# Designing a minibinder for an ArsR family regulator

The target is an ArsR family transcriptional regulator from Actinomycetota.

Target sequence: MSKVGFVLDTAAAARLLADPTRVRLLDALTAGPLRTSELAAAASMSAAAVSRHLQLLRDGDVVERLDVADDGRGRAYRLRPAALEHLADWIRSTTWSAELTAAVSHPRTRELVGRIGGFLDALTDSDVSFFERHLSEEAVLIFPGLAEPIDKRGCIQSVSSHPPYQRHQLLAEPTVQLLGTATTVITLHAEVGTAVDDHPRHTFITAVMEERDPWQLAHLQWTPAAPPDQKGITDD

Starting binder sequence: MDKKYEEGLAAAVVMAGDFYRQGPTLEQMDEHEKFYKEKAKNEKDEEIKAMYEVLILFIKILKKIKEENQ

In silico complex, binder last:
Amino acid sequence: MSKVGFVLDTAAAARLLADPTRVRLLDALTAGPLRTSELAAAASMSAAAVSRHLQLLRDGDVVERLDVADDGRGRAYRLRPAALEHLADWIRSTTWSAELTAAVSHPRTRELVGRIGGFLDALTDSDVSFFERHLSEEAVLIFPGLAEPIDKRGCIQSVSSHPPYQRHQLLAEPTVQLLGTATTVITLHAEVGTAVDDHPRHTFITAVMEERDPWQLAHLQWTPAAPPDQKGITDD
Amino acid sequence: MDKKYEEGLAAAVVMAGDFYRQGPTLEQMDEHEKFYKEKAKNEKDEEIKAMYEVLILFIKILKKIKEENQ
């Protein structure tokens, strides 16, 4: 009954968001309250079908119904402010998950980790041909300090503008998540340093790889250790 | 199938969290949202497309909270 203010855990959030329809409904609701008919249009569903999804979101305390009985035109719904805060907290606190590491010891997993090591070596060696072969034409790369994500060409153009990376060392077992037979997400926690920097940096590296010939890096995201001005994972 | 989607959700959560810890401005959040919308629009792999759509939602959630706290 009184679930207001409870914190969503990873499993509860995952189950609630496990359906693309619910994701579309939540996306539509980010801009403000909507009636059932507007939500049905956003999700390309009948009102009856969308009502079932709305009930699941209400049962999870993410969405609340607004009583507009005066006009008789059905129901409006909004994201609950407390649930929005809890979802944001969940996203901000998530880094490594034991549930995502099940395949780390596999020879396939080690091969996948080796690909990211090869990418880091290519950064160290300024190996443009590696990037030409292995960055997807649709690649998205996110590095600290850039105003926006860069693409394959931007990565290649930028590789000569910084000191090469000289070393990298894993600090924890990587998390590996297989998305069907052809796509893998891997997250590393690594120390990375340059030839002139005796103070190595802790970095989270998240990569999405596609099995093609040759294999392709579709997404890469570098995240330094949380800076002091971000408050880390402490509550706000 | 449901499992494939759930794995994409987990990836999107990790990616959004890592992005947030970079300390992005609202403008950077807007630019990332636009960039992933274009990537999702052009993505032919339904699993990767779904992951980008979830990531976009998470960026919007983080942006809305940041706007409300300013």
């Amino acid at each position: 009954m009184s679930k207001v203010g409870f914190v969503l855990d990873t499993a509860a959030a995952a189950r609630l968001l496990a359906d693309p329809t619910r994701v579309r409904l939540l996306d539509a609701l980010t801009a403000g309250p909507l009636r059932t008919s507007e939500l049905a249009a956003a999700a390309s569903m009948s009102a009856a079908a969308v009502s079932r999804h709305l009930q699941l979101l209400r049962d999870g305390d993410v969405v609340e119904r607004l009583d507009v009985a005066d006009d008789g035109r059905g129901r409006a719904y909004r994201l609950r402010p407390a649930a929005l805060e809890h979802l944001a907290d969940w996203i901000r606190s998530t880094t490594w998950s034991a549930e995502l590491t099940a395949a780390v010891s596999h020879p396939r997993t080690r091969e996948l980790v080796g690909r990211i090591g090869g990418f880091l070596d290519a950064l160290t060696d300024s190996d443009v041909s590696f990037f030409e072969r292995h960055l997807s034409e649709e690649a998205v790369l996110i590095f600290p300090g850039l105003a926006e994500p860069i693409d394959k060409r931007g990565c290649i153009q930028s590789v000569s503008s910084h000191p090469p990376y000289q070393r990298h060392q894993l600090l924890a077992e990587p998390t590996v998540q297989l998305l069907g037979t052809a796509t893998t997400v891997i997250t590393l926690h690594a120390e990375v340093g340059t030839a002139v920097d005796d103070h190595p940096r802790h970095t989270f590296i998240t990569a999405v790889m596609e099995e093609r010939d040759p294999w392709q890096l579709a997404h890469l995201q570098w995240t330094p250790a949380a800076p002091p001005d971000q408050k880390g994972i402490t509550d706000d | 199938m449901d499992k494939k989607y759930e794995e994409g959700l987990a990836a999107a959560v990790v990616m959004a969290g890592d992005f947030y810890r970079q300390g992005p401005t609202l403008e950077q959040m807007d630019e990332h949202e636009k960039f992933y919308k274009e990537k999702a629009k052009n993505e032919k792999d339904e699993e990767i497309k779904a992951m980008y759509e979830v990531l976009i939602l998470f960026i919007k959630i983080l942006k809305k909270i940041k706007e409300e706290n300013q």

All structures and binding outcomes described here are computed predictions, not laboratory measurements.

## Binder helices 1 and 3 against the target's helices

Trial 1. Is the binder worse after V13E and H32S than the starting design?

Prediction: Yes, it binds far worse. Binder Val13, in helix 1, rests against target Trp90 and Thr94, while binder His32 has no stable contact. The mutant cannot be placed reliably on the target. Burying a charged glutamate beside tryptophan is a plausible cause, though the mutations are not tested separately. The starting design remains the parent sequence, the best so far and the basis for the next trial.

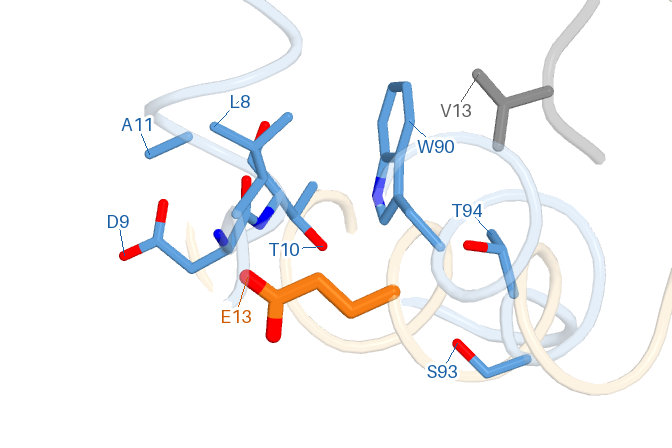
V13E laid onto the earlier pose near target Trp90 and Thr94, with the old side chain gray, the new one orange and target residues blue. Only one of the repeated predictions is pictured each time, with dashes for its possible hydrogen bonds; the text follows the consensus of the predictions, so the two can differ.

Trial 2. Do D18S and F58Y improve or worsen binding to the target?

Prediction: They worsen it. Binder Asp18 has no regular partner, but Phe58, in helix 3, nestles against target Leu17 and Ile91. Tyrosine's hydroxyl may be unwelcome among these nonpolar side chains, although no dependable pose emerges to check this. Both mutations are dropped.

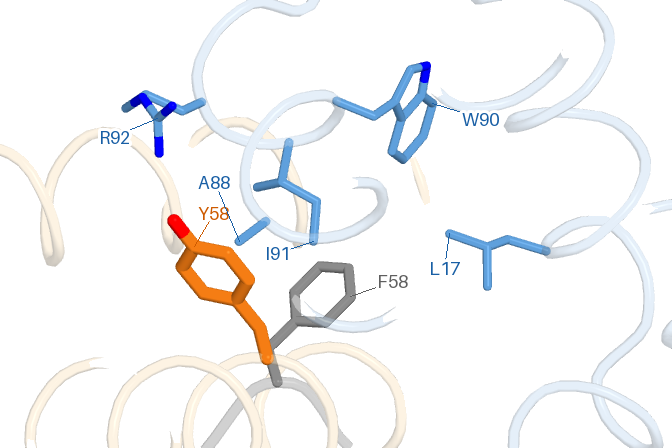
F58Y beside target Leu17, Trp90 and Ile91.

Trial 3. Are I56V and I65V harmful or helpful?

Prediction: Helpful, apparently. Binder position 56, previously without a lasting contact, now grazes target Asp27. Binder Val65 meets target Leu84, Glu85 and Ala88, just as isoleucine does. The pose shifts, so the smaller side chains may let helix 3 settle better, but the contacts offer no clear explanation. Both mutations enter the parent sequence.

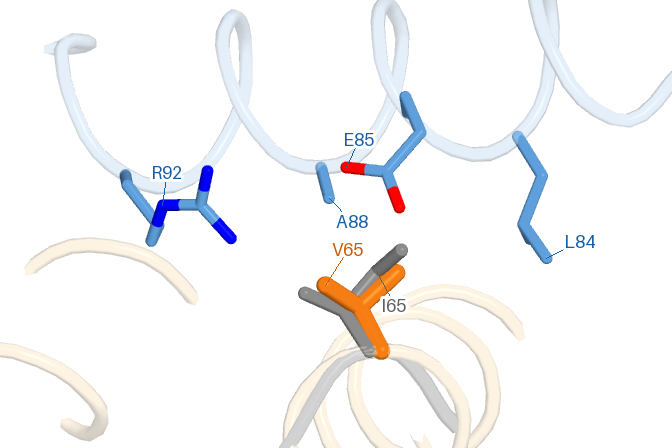
I65V near target Leu84, Glu85 and Ala88, with the old binder laid onto the new pose.

Trial 4. Do M15Y and Y36H make a worse binder than the parent sequence?

Prediction: No, it binds about the same. Neither original residue holds a steady contact, and both replacements only brush target Arg108. The binder moves and its Phe35 reaches target Glu211, with no evident net benefit. The parent sequence stays unchanged.

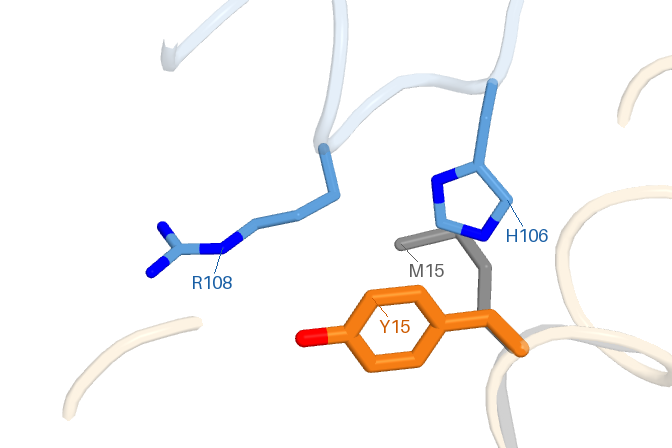
M15Y near target His106 and Arg108, with the old binder overlaid on the new pose.

Trial 5. Can you tell whether D18K and L57M improve or worsen binding?

Prediction: They worsen it. Binder Met57 keeps leucine's partners, target Val23, Leu26 and Asp27, while binder Lys18 skims target Thr175 and Val176. The shifted pose even adds packing elsewhere, so contacts do not explain the setback. Flexible methionine may cost more to hold in place than leucine. Neither mutation is kept.

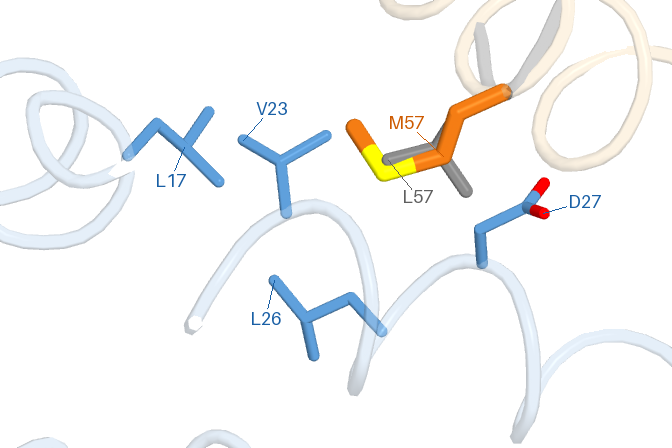
L57M beside target Val23, Leu26 and Asp27, with the old binder laid onto the new pose.

Trial 6. Is the pair A16V and I61E harmful or helpful?

Prediction: Very harmful, apparently. Binder Ala16 only grazes target Ile91, whereas binder Ile61 sits among target Leu84, Leu87, Ala88 and Ile91. The mutant has no trustworthy pose. A carboxylate in that hydrophobic patch is the likelier problem, though valine's added bulk could contribute. Both are discarded.

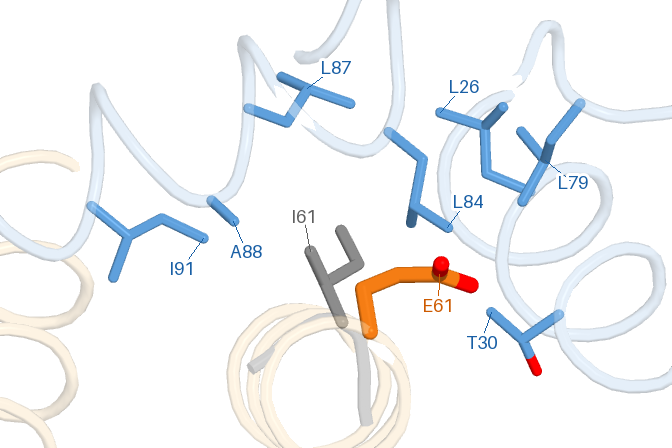
I61E laid onto the earlier pose among target Leu84, Leu87, Ala88 and Ile91.

## Around target Ile91 and Thr94

Trial 7. Is the binder worse after V14P than the parent sequence?

Prediction: No, it binds about the same. Binder Val14 leans on target Leu100, while proline lightly meets target Thr94. As the pose shifts, binder Tyr5 loses its hydrogen bond to the target's Leu17 backbone but gains contact with target Val23, and binder Val13 and Val54 lose some packing. Proline usually strains a helix, and the contacts leave this tolerance unexplained. V14P is not adopted.

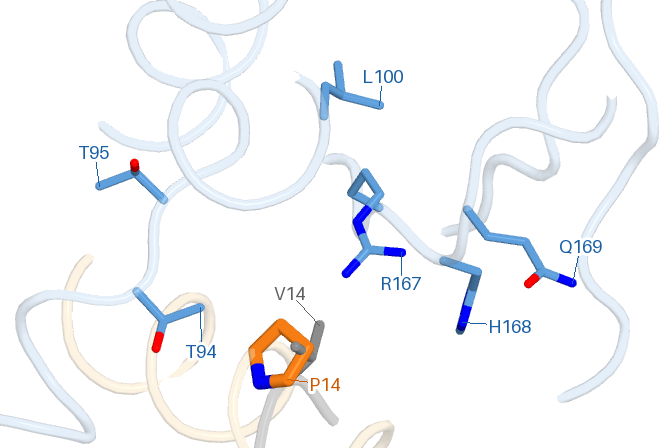
V14P near target Thr94 and Leu100.

Trial 8. Do V13L and G17A improve or worsen binding?

Prediction: They improve it. Binder Leu13 retains valine's neighbors, target Trp90, Ile91 and Thr94. With a shift in pose, binder position 17 goes from grazing target Ile91 to resting on Thr94. Both replacements add nonpolar surface and favor a helix more than the originals, so either could help. Both are carried forward.

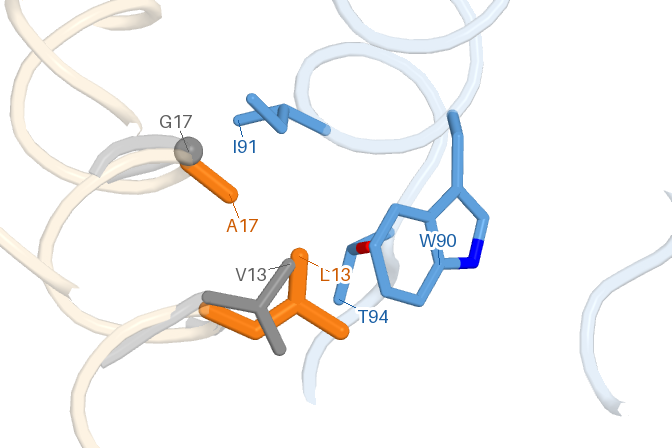
V13L and G17A against target Trp90, Ile91 and Thr94, with the old binder overlaid on the new pose.

Trial 9. Are Y20F and L62E harmful or helpful?

Prediction: Harmful, apparently. Binder Phe20 keeps tyrosine's contact with target Arg92 and adds Ile91. Binder Glu62 forms a salt bridge with target Arg92 but gives up leucine's packing against Ala88, Ile91 and Arg92. The binder shifts, and its Ala17, Phe58 and Ile61 also lose contacts. The charge pair probably cannot repay the lost packing. Neither mutation is retained.

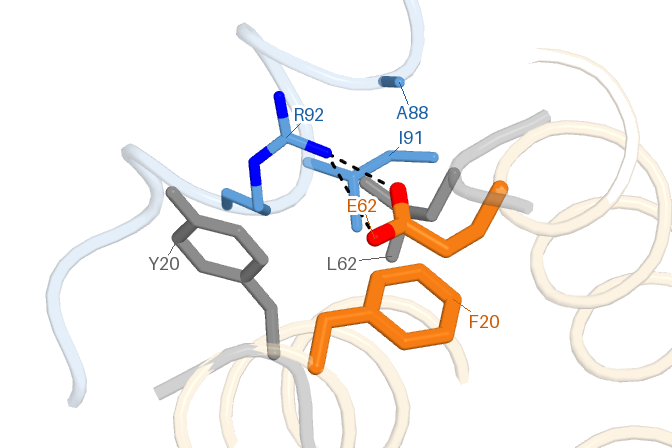
L62E and Y20F beside target Ala88, Ile91 and Arg92.

## Toward the ends of binder helix 3

Trial 10. Does I48L make a worse binder than the parent sequence?

Prediction: No, it binds about the same. Binder Ile48 lies against target Pro107, whereas leucine only skims Pro107 and Arg110. New packing between binder Glu7 and target Ala103 may offset the looser fit. Ile48 stays.

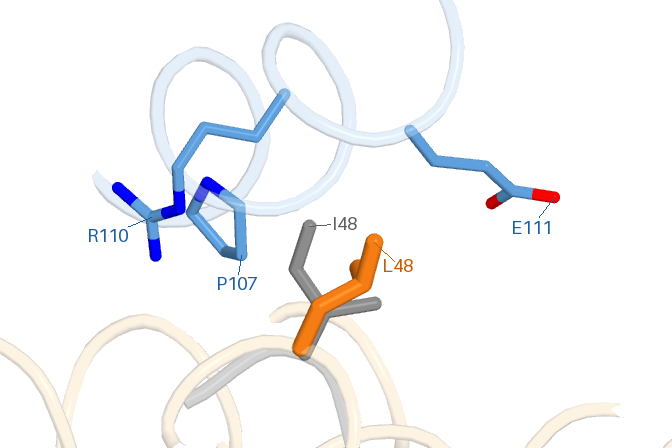
I48L near target Pro107, Arg110 and Glu111.

Trial 11. Can you tell whether K64L improves or worsens binding?

Prediction: It improves it. Binder Lys64 already touches target Leu84, and leucine keeps that contact while adding target Thr30. A branched, uncharged side chain likely covers the target's leucine and threonine methyl group better. This lone mutation earns the credit and joins the parent sequence.

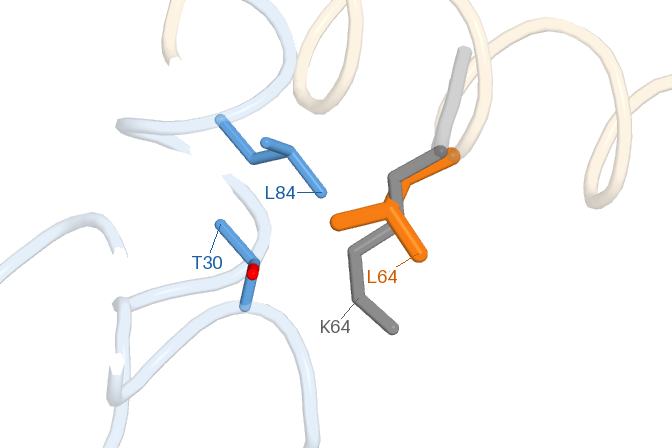
K64L with target Thr30 and Leu84.

Trial 12. Are I48V and I61M harmful or helpful?

Prediction: Harmful, apparently. In the current parent sequence, Ile48 contacts target Glu111, and valine adds target Pro107. Binder Met61 still meets target Leu84 and Leu87 but loses Ala88 and Ile91. Elsewhere, salt bridges form while binder Tyr5 loses its hydrogen bond to target Leu17. Position 61 may need isoleucine's shape as well as its hydrophobicity, though I48V could share the blame. Both are dropped.

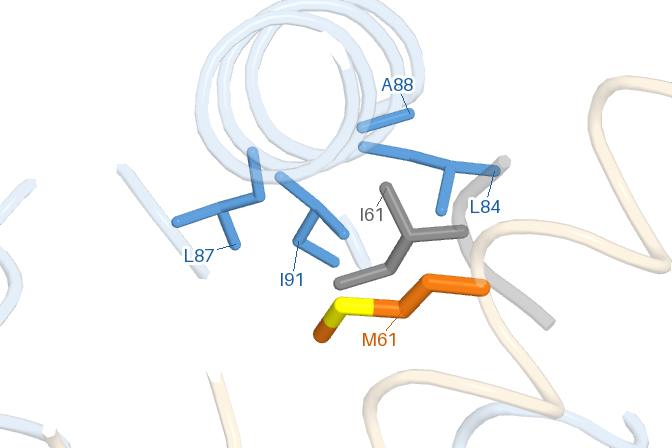
I61M among target Leu84, Leu87, Ala88 and Ile91.

## The target's strands and loops

Trial 13. Is the binder worse after K4Y, D18N and E43N than the parent sequence?

Prediction: No, it binds better. Binder Lys4 touches target His106 close to the similarly charged Arg110, while tyrosine instead lies on target Leu179 and Gly180. Binder position 18 goes from brushing target Leu178 to packing against Phe204 and Thr223. Binder Asn43 has no stable partner but removes a negative charge near target Glu111.

The pose changes too: binder Glu7 leaves target His106 for Gln177 and Leu178, and binder Ala11 reaches target Val185. Reduced repulsion and a closer fit to the strands may both matter. All three mutations are kept.

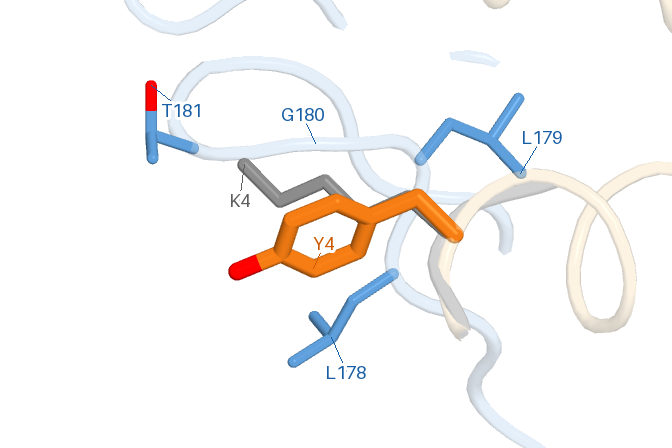
K4Y near target Leu179 and Gly180, with the old binder laid onto the new pose.

Trial 14. Do E47M and A50F improve or worsen binding?

Prediction: They improve it. Binder Ala50 has no steady contact, but phenylalanine spreads across target Ala18, Asp19, Pro20 and Val23. Binder Met47 keeps glutamate's contact with target Leu179 and plausibly suits that nonpolar partner better. Binder Lys39 also gains a salt bridge to target Glu138, while binder Ile61 loses target Ile91. The aromatic packing is an appealing explanation, but it is not isolated. Both mutations enter the parent sequence.

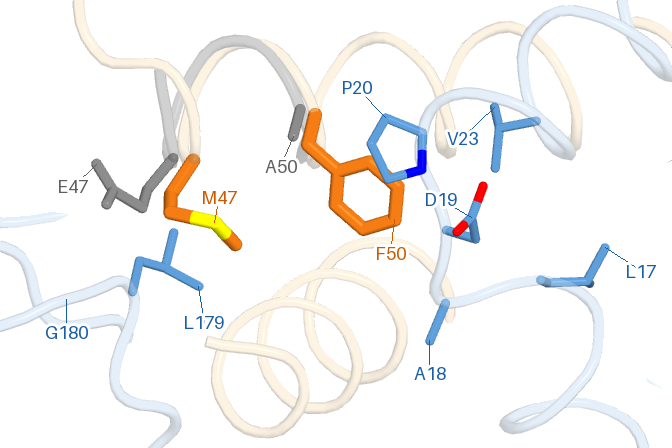
A50F and E47M with target Ala18, Pro20, Val23 and Leu179.

Trial 15. Are Y20A and H32A harmful or helpful?

Prediction: Harmful, apparently. Binder Tyr20 rests on target Arg92, and binder His32 now lies against target Pro149. Alanine scarcely reaches the former and loses the latter. The pose shifts, drawing binder Tyr4 off target Leu178, Leu179 and Gly180. One or both rings probably help seat the binder. Neither mutation is kept.

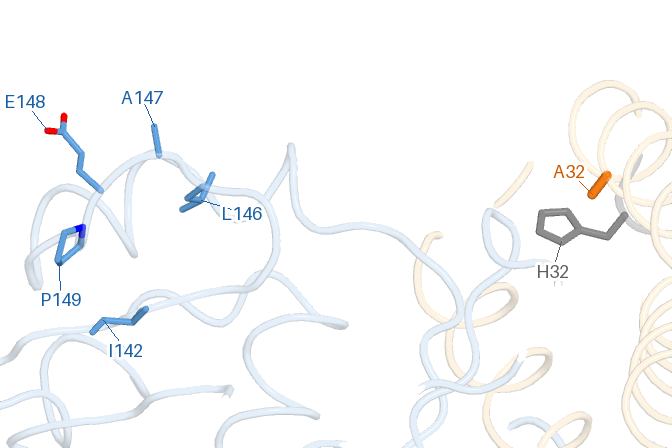
H32A near target Leu146, Glu148 and Pro149.

## The whole interface

The best design comes from trial 14 and is predicted to bind far better than the start. It carries K4Y, V13L, G17A, D18N, E43N, E47M, A50F, I56V, K64L and I65V.

Final binder sequence: MDKYYEEGLAAALVMAANFYRQGPTLEQMDEHEKFYKEKAKNNKDEMIKFMYEVLVLFIKILKLVKEENQ

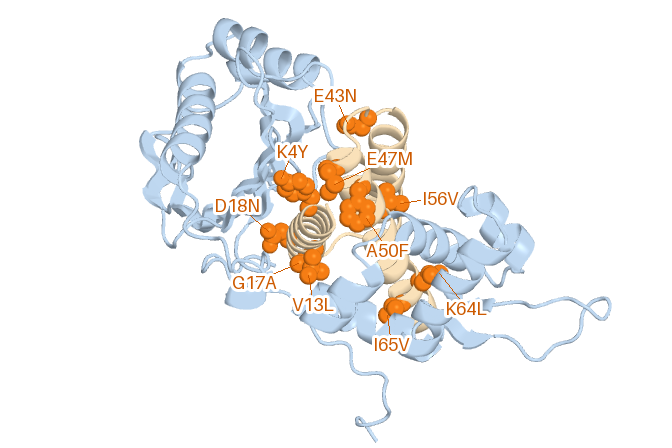
The final complex, with the target pale blue, the binder pale orange and side chains that differ from the start as orange spheres.

The predictions favor a hydrophobic face against the target's helices. On the binder, that means Leu13 and Phe58 beside target Trp90 and Ile91, and Leu57 beside target Val23 and Leu26. It also means branched aliphatic side chains at binder positions 61, 62, 64 and 65, along the target helix containing Leu84 and Ala88. Leu64 has the cleanest support, since the other gains come from grouped mutations.

Around that face, the predictions favor rings at binder positions 4, 20, 32 and 50, meeting target Leu179, Arg92, Pro149 and Pro20, respectively. They also lean toward alanine at binder position 17, neutral asparagine at 18 and 43, and methionine at 47.

They argue against glutamate at binder positions 13, 61 and 62, even where a salt bridge is available, and against trimming both rings at 20 and 32. More tentatively, they disfavor tyrosine at 58, methionine at 57 or 61, and like charges facing each other across the interface.